Mutating a helical minibinder against a DUF2505 family protein

A methionine on one helix of the target, a DUF2505 family protein, lay where both helices of an 84-residue minibinder met its surface. All structures here were predicted and all outcomes were computed from the modelled interfaces, with nothing measured.

Target sequence: MTHRFTVKAQIHNVSIDEFSKLAADPVMHEKVAKRIPGEDIQIHESKIENSIYTLKRSYNLEVNIPDIAKKLLKDAFRLKRTDITDLNSLSSTVDLGANIPLEAHCERLVTGDQQHLNIQLIWVVKVKLPLIGGMLEKHAENEIRRFSEIEIAIVEDELKTQLNRH

Starting binder: HKKPTKEDIKEFKEEMKEVREDFKELKENFKKFLKIVKKVLDDFDGDVDEDTMKLFRQTYPGFVIVFVLILGKAQQATKKLLNN

A model of the two together, with the target as the first chain:
């Protein structure tokens, strides 16, 4: 069973050329990765080979749940994430894995002009569990939308900081 | 903190309706799951294959995770109302 959804956003006052330059810097991506709402963030790989930037990380997803449940379910919300960016096209993929049988894949499309960036995230989520899989996919969509929007806001802030445009 | 407005209360009621609907869906799915477990146990002849056992072991945490996520929605709605 497969659940597909799209997240769209705009970043204002940043050109596509400015984004292209800054997104080619691994330090930019690492800064964004360390700012996400998560605990015990570990970067396992950050490298460029043949104009492909690979960022592998793991972290405990920050979820809005009671603190006692966070302690009981800490391993369940531990995510492994791999971001692959083609530095020439700036096309990106994201793969998320969890300790439950949940997998998510994203294709990130960034377009723009001299004034805006248009960001489109195409997410596919799969949970192979009977009865509860559909509810897990629905709730995973809600959480993925939430952290995707937060991450885009962090990207905007980091871009504007580097461009001295606050 | 300031007193909630009529719009704050309306938003809270709408959010809590969604929470109640989510709990109802969870309850119905859990009832179905328990019927399946009961049938497996009633039909037990000494062996349940490993894939079936793995699936059951993973399904219980799935219910716990969804339950906790729905509780989180309720907690967030209450926090928004009380912090207005």
């Amino acid at each position: 069973m497969t659940h597909r959804f799209t997240v769209k956003a705009q970043i204002h006052n940043v050109s596509i050329d400015e984004f292209s330059k800054l997104a080619a810097d691994p330090v930019m991506h690492e800064k964004v990765a360390k700012r996400i709402p998560g605990e015990d963030i570990q970067i396992h790989e950050s490298k460029i080979e043949n104009s492909i930037y690979t960022l592998k990380r793991s972290y405990n997803l920050e979820v809005n749940i009671p603190d006692i449940a966070k302690k009981l379910l800490k391993d369940a919300f531990r995510l492994k994430r791999t971001d692959i960016t083609d530095l020439n096209s700036l096309s990106s993929t994201v793969d998320l894995g969890a300790n439950i049988p949940l997998e998510a894949h994203c294709e990130r499309l960034v377009t723009g002009d001299q004034q805006h960036l248009n960001i489109q995230l195409i997410w596919v989520v799969k949970v192979k569990l009977p009865l509860i899989g559909g509810m897990l996919e629905k709730h995973a969509e809600n959480e993925i939308r939430r952290f995707s929007e937060i991450e885009i806001a962090i990207v905007e802030d980091e871009l504007k900081t580097q461009l001295n445009r606050h | 903190h300031k007193k909630p407005t009529k719009e704050d209360i309306k938003e809270f009621k709408e959010e809590m309706k969604e929470v109640r609907e989510d709990f109802k869906e969870l309850k119905e799915n859990f009832k179905k799951f328990l019927k399946i477990v009961k049938k497996v146990l009633d039909d037990f002849d000494g062996d349940v294959d490993e894939d079936t056992m793995k699936l059951f072991r993973q399904t219980y945490p799935g219910f716990v995770i969804v339950f906790v996520l729905i509780l989180g929605k309720a907690q967030q709605a209450t926090k928004k109302l009380l912090n207005n």

That methionine, target M135, touched E25 and L26 on binder helix 1. On the same helix, D22 formed a salt bridge with target K138, while K32, F33 and I36 gathered around target L131. On helix 2, L55 and Q58 met target P130 and P101, F63 lay against target I132, and V66 against target I132, M135 and L136. Binder I65, V68 and L69 covered a largely hydrophobic patch that included target L73, F77 and I100. Each variant was made from, and compared with, the best design so far, called the parent.

Carrying N29F, the binder was predicted to be far weaker than the parent. N29, on helix 1, had only grazed target L131 and M135, and with phenylalanine there the binder could not be placed reliably. A broad, rigid ring may not have fitted beside those residues, despite their hydrophobic character.

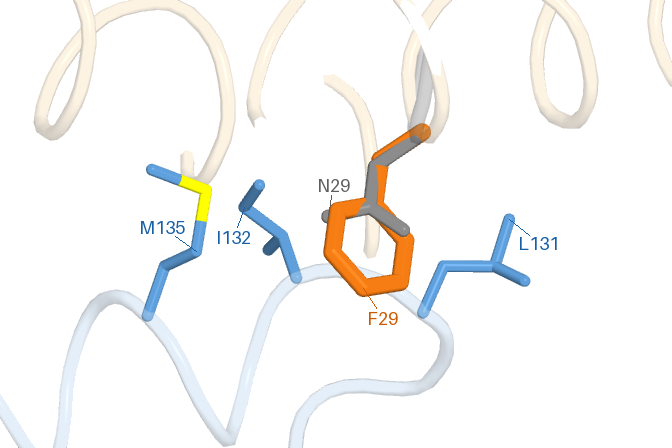
N29F near target L131, I132 and M135, with the old side chain gray, the new one orange and target residues blue. Throughout, dashed lines are the polar contacts of just the one model drawn; the description keeps to bonds found in a majority of the models.

The K32E variant's computed affinity was about the same, and the parent was kept. Glutamate at this helix 1 position rested against target L131 as lysine had. The contact probably relied on the side chain's carbon stem, which survived the reversal of charge.

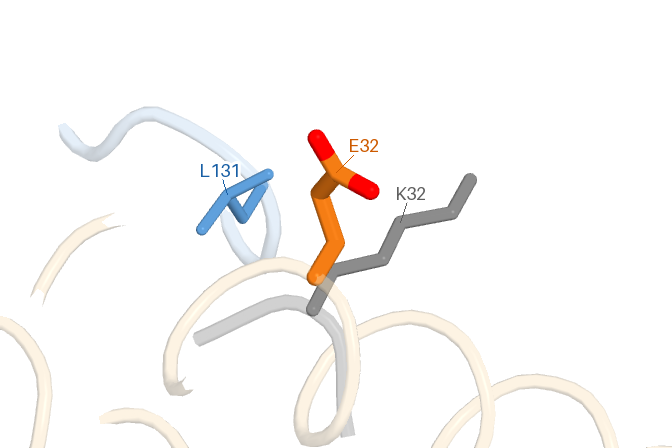
K32E beside target L131.

With G72P, predicted binding weakened. G72, on helix 2, had lightly brushed target loop residues N64 and I65, and the variant gave no dependable model of the complex. Proline lacks the backbone amide hydrogen that a helix uses, so it may have distorted helix 2.

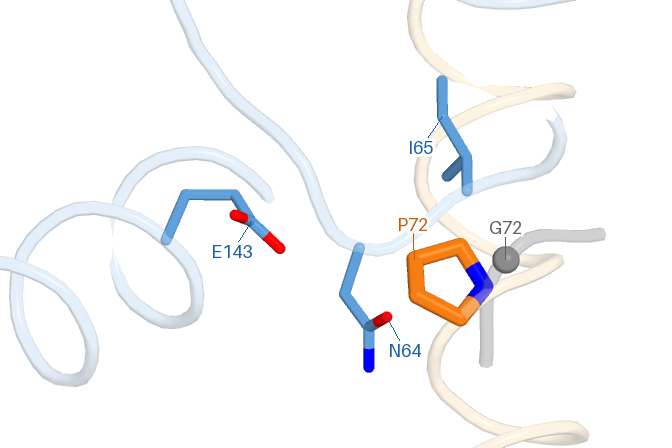
G72P with target N64, I65 and E143.

The V66W variant, modelled with the target, seemed a far weaker binder. Valine had nestled among target I132, M135 and L136, and no convincing arrangement emerged with tryptophan. The likely reason was size, with too little room between helix 2 and the target helix for an indole ring.

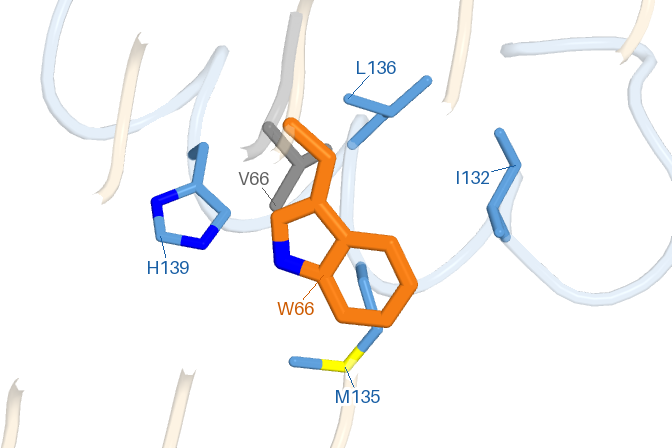
V66W among target I132, M135, L136 and H139.

Carrying L55W/L69K/I70T on helix 2, the binder was expected to be far weaker. In the parent, L55 had met target P130, L69 had lain against target F77 and H139, and I70 had skimmed target M135 and H139. The variant's placement was uncertain. Burying a lysine beside target F77 was a plausible cost, but the three mutations could not be separated.

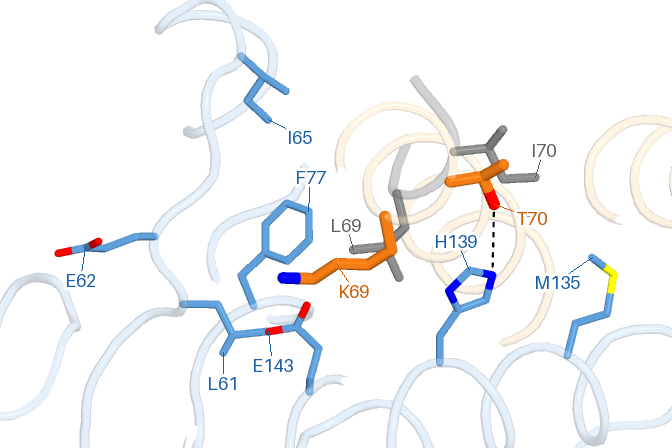
L69K and I70T with nearby target residues, including F77, M135 and H139.

The L26F variant's predicted affinity was essentially maintained, and the mutation was not adopted. Phenylalanine on helix 1 kept leucine's contact with target M135. Binder E25 gained a salt bridge to target K138, and binder N29 and F63 reached target I132 and L131 respectively, but binder F33 left L131. The ring appeared to rearrange its surroundings without net benefit.

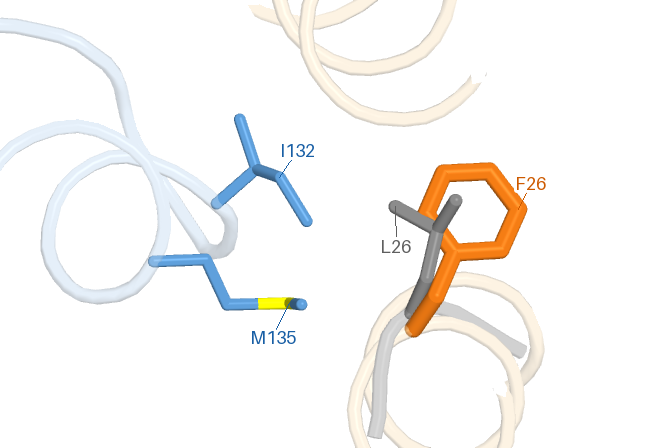
L26F beside target I132 and M135.

With F63L, computed binding weakened sharply. F63 had pressed against target I132 from helix 2, and leucine left the binder without a well-defined position on the target. Hydrophobicity alone seemed insufficient here, which suggested that the ring's reach or flat shape mattered.

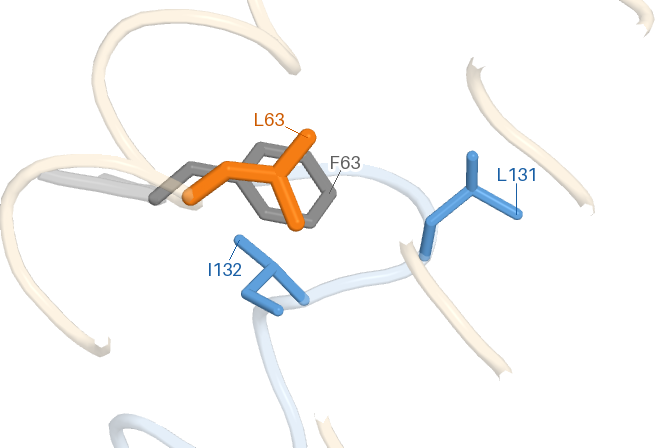
F63L beside target L131 and I132.

In the modelled complex, the G72W variant appeared to be a weaker binder. Tryptophan leaned on target N64, where glycine had made only glancing contact with target N64 and I65. The added contact did not explain the decline, though a bulky group may have been awkward so close to the loop.

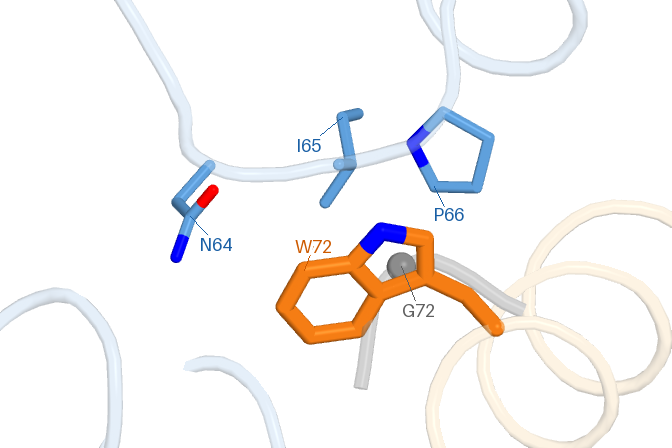
G72W against target N64, I65 and P66.

Carrying N29K, the binder was predicted to be stronger, and this variant became the parent. Where asparagine had hardly reached target L131 and M135, lysine lay against M135, and binder L71 also picked up target P66. A long, flexible side chain could offer its methylenes to methionine while leaving its charge exposed, which may explain why it suited a position where phenylalanine had not.

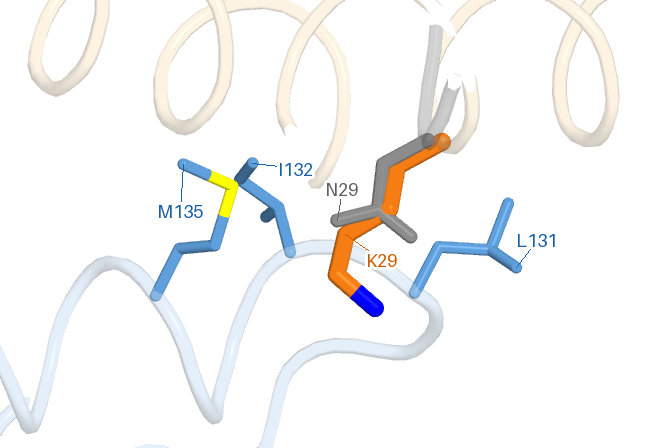
N29K with target L131, I132 and M135.

The I65K variant's computed affinity decreased relative to the new parent. Binder I65, on helix 2, had contacted target A76, F77 and I100, and lysine kept F77 and I100 but lost A76. Other contacts shifted, with binder D22 and L69 gaining target H139 and binder L71 losing target P66. Holding a charge in this nonpolar patch was probably unfavorable.

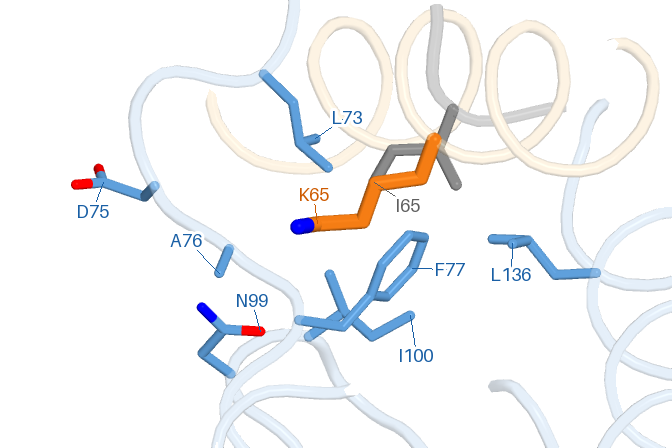
I65K with surrounding target residues, including A76, F77 and I100.

With F44D/V68F/L69F, predicted binding improved, and all three mutations were carried forward. On helix 2, F68 kept valine's contacts with target I65, A69 and L73. L69 had touched only target F77 in the parent, whereas F69 spanned target V63, I65, F77, L136, H139 and E143. Binder G72 gained a backbone hydrogen bond to target N64, while binder V64 and I65 lost target L73 and A76 respectively. Position 44, on helix 1, had no lasting target contact in either form. Fuller aromatic packing was a reasonable explanation, although no mutation was tested alone.

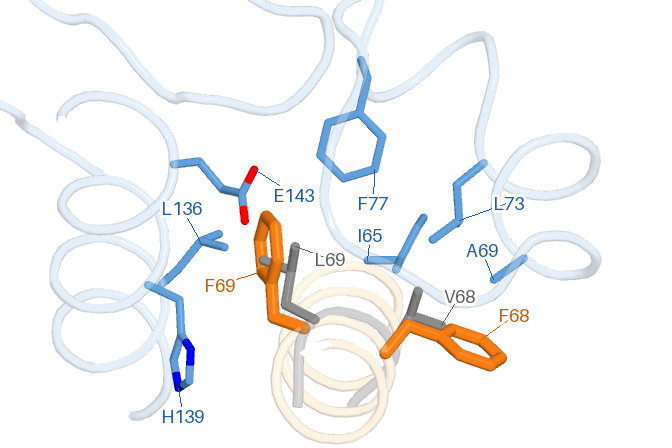
L69F and V68F with target I65, A69, L73, F77, L136, H139 and E143.

The F63A variant, as modelled, looked far weaker than the parent. Alanine removed the ring that had rested on target I132, and no trustworthy complex was obtained. Together with F63L, this suggested that smaller aliphatic side chains could not stand in for phenylalanine, even with new rings farther along the helix.

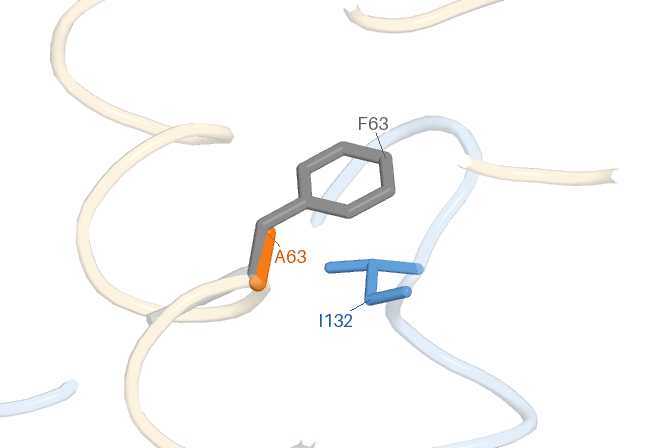
F63A beside target I132.

Carrying P61L, the binder was expected to be stronger, and it became the parent. Proline had made no persistent contact with the target, whereas leucine reached target loop residue I100, and nearby binder T59 settled against target P130. The gain could have come from added hydrophobic contact, from a more regular helix 2 without proline, or from both.

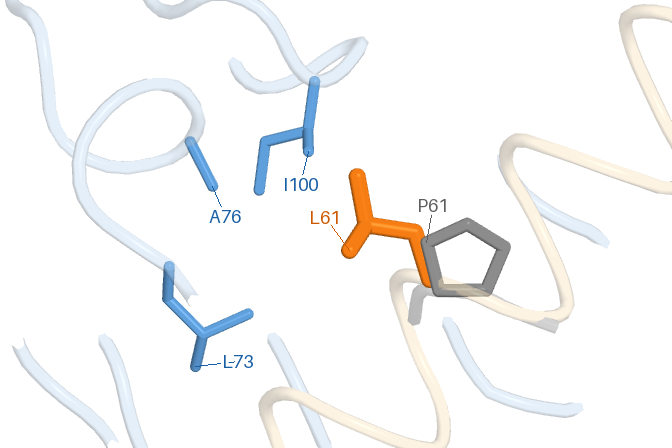
P61L with target L73, A76 and I100.

The L26F/V66W/F69L variant's predicted affinity fell steeply. Binder position 26 lost target M135, W66 kept target I132 and M135 but lost L136, and L69 retained only target I65 and H139. Binder I65 also came away from target L136. Tryptophan wedging the surfaces apart was the leading suspect, since on the starting design V66W alone had been very damaging and L26F neutral, but the other mutations could have contributed.

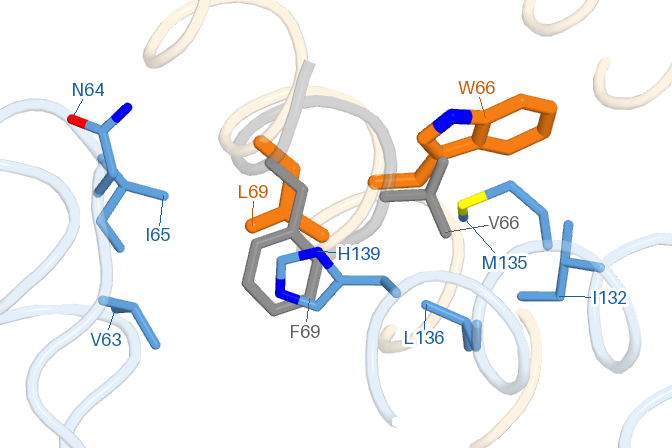
F69L and V66W with target residues including I65, I132, M135, L136 and H139.

With K32A/Q58M/F69L, computed binding held roughly steady, and the parent stayed. A32 still touched target L131, and position 58 moved from target P101 to I100. L69 again reached only target I65 and H139, and binder K29 lost a hydrogen bond it had been making to the backbone of target L131. Either the broad contacts of F69 mattered less than they appeared to, or the other mutations compensated.

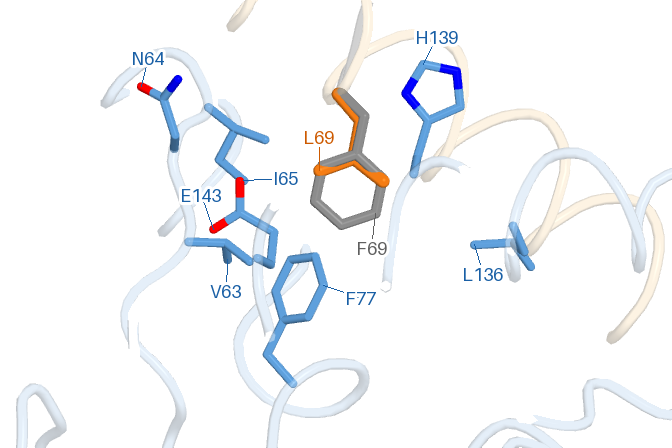
F69L with target residues including I65, F77, L136 and H139.

The F56L/T59I/Q76N variant, modelled in the complex, seemed no different as a binder and was not kept. Along helix 2, position 56 remained without stable target contact, isoleucine at 59 met target P130 as threonine had, and position 76 still just skirted target N64. Binder I36 replaced K32 against target L131, and binder L55 left target P130. These peripheral contacts appeared able to shift at little cost.

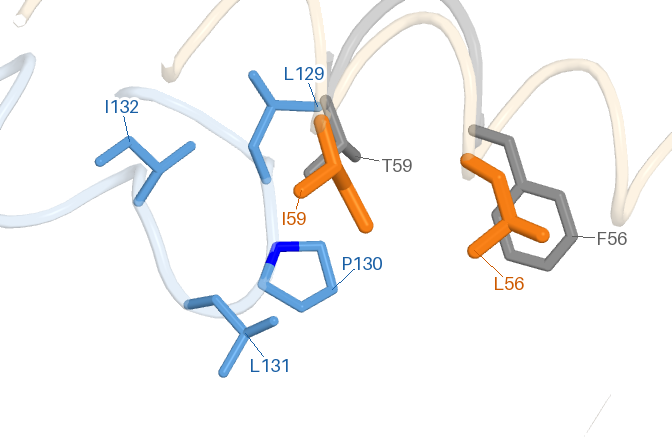
T59I and F56L near target L129, P130, L131 and I132.

Carrying L55F/F68D/G72M, the binder was predicted to be weaker than the parent. F55 stayed on target P130, and M72 reached target E143. D68 gave up target I65, A69 and L73, instead touching target V63 and hydrogen bonding to the backbone of target N64. Binder F69 lost target I65 and F77 as well. Aspartate probably suited the hydrophobic patch poorly, although replacing G72 had also been unfavorable before and may have shared the blame.

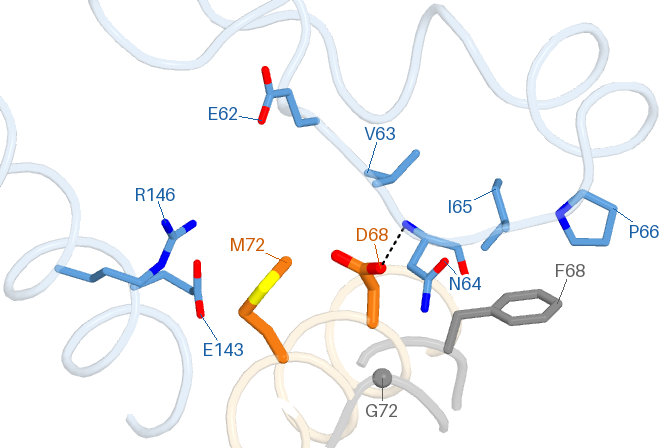
F68D and G72M with target residues including V63, N64, I65 and E143.

The D51E/V64G/F69L variant's computed affinity decreased. Position 51 had no regular target contact before or after, glycine at 64 lost valine's faint touch on target L73, and L69 held only target I65 and E143. Binder K29 again lost its hydrogen bond to target L131. Glycine may have loosened helix 2 while leucine reduced packing, but their separate effects were unresolved.

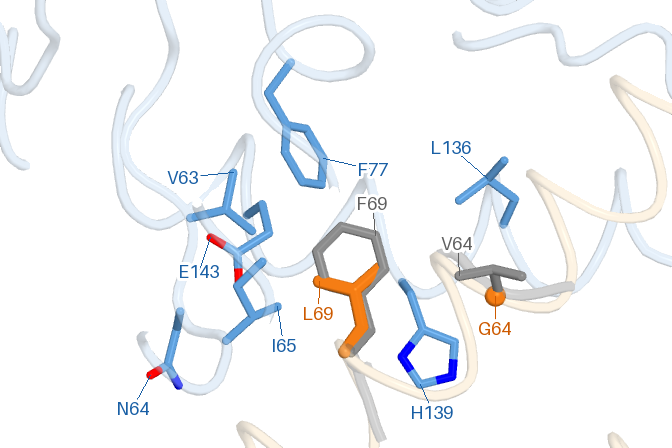
F69L and V64G with target residues including I65, F77, H139 and E143.

The best design overall carried N29K/F44D/P61L/V68F/L69F. It was predicted to bind far better than the starting design, and its interface was modelled with confidence.

Final binder: HKKPTKEDIKEFKEEMKEVREDFKELKEKFKKFLKIVKKVLDDDDGDVDEDTMKLFRQTYLGFVIVFFFILGKAQQATKKLLNN

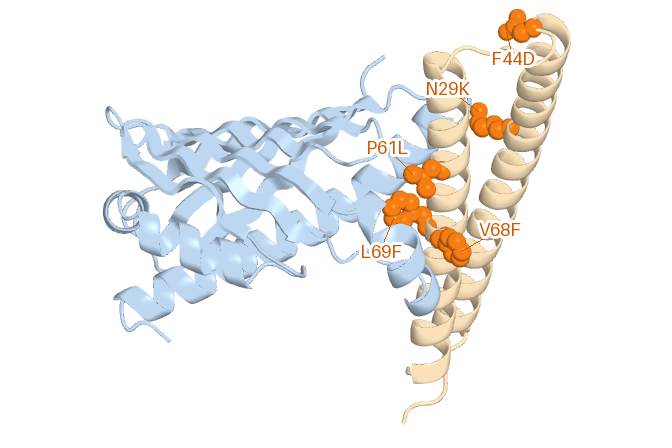
The whole final complex, with the target pale blue, the binder pale orange and side chains that differ from the start as orange spheres.

The predictions favored a binder whose helix 2 laid closely fitted hydrophobic side chains across the target. That meant phenylalanine at 63 against target I132, a compact valine at 66 among target I132, M135 and L136, and isoleucine at 65 against target L73, F77, I100 and L136. Leucine at 61 extended this surface at target I100. Phenylalanines at 68 and 69 filled the region around target I65, L73 and F77, though their support came only from combined mutations. On helix 1, lysine was favored at 29, lying along target M135 and hydrogen bonding to the backbone of target L131. The salt bridge from binder D22 to target K138 was present in the final design but was never tested by mutation, while binder positions 26 and 32 tolerated some change.

The predictions argued against shrinking binder F63, placing a large ring at 29 or 66, putting lysine at 65, and replacing G72 with proline or tryptophan. Less directly, they also disfavored charges at 68 and 69 and glycine at 64.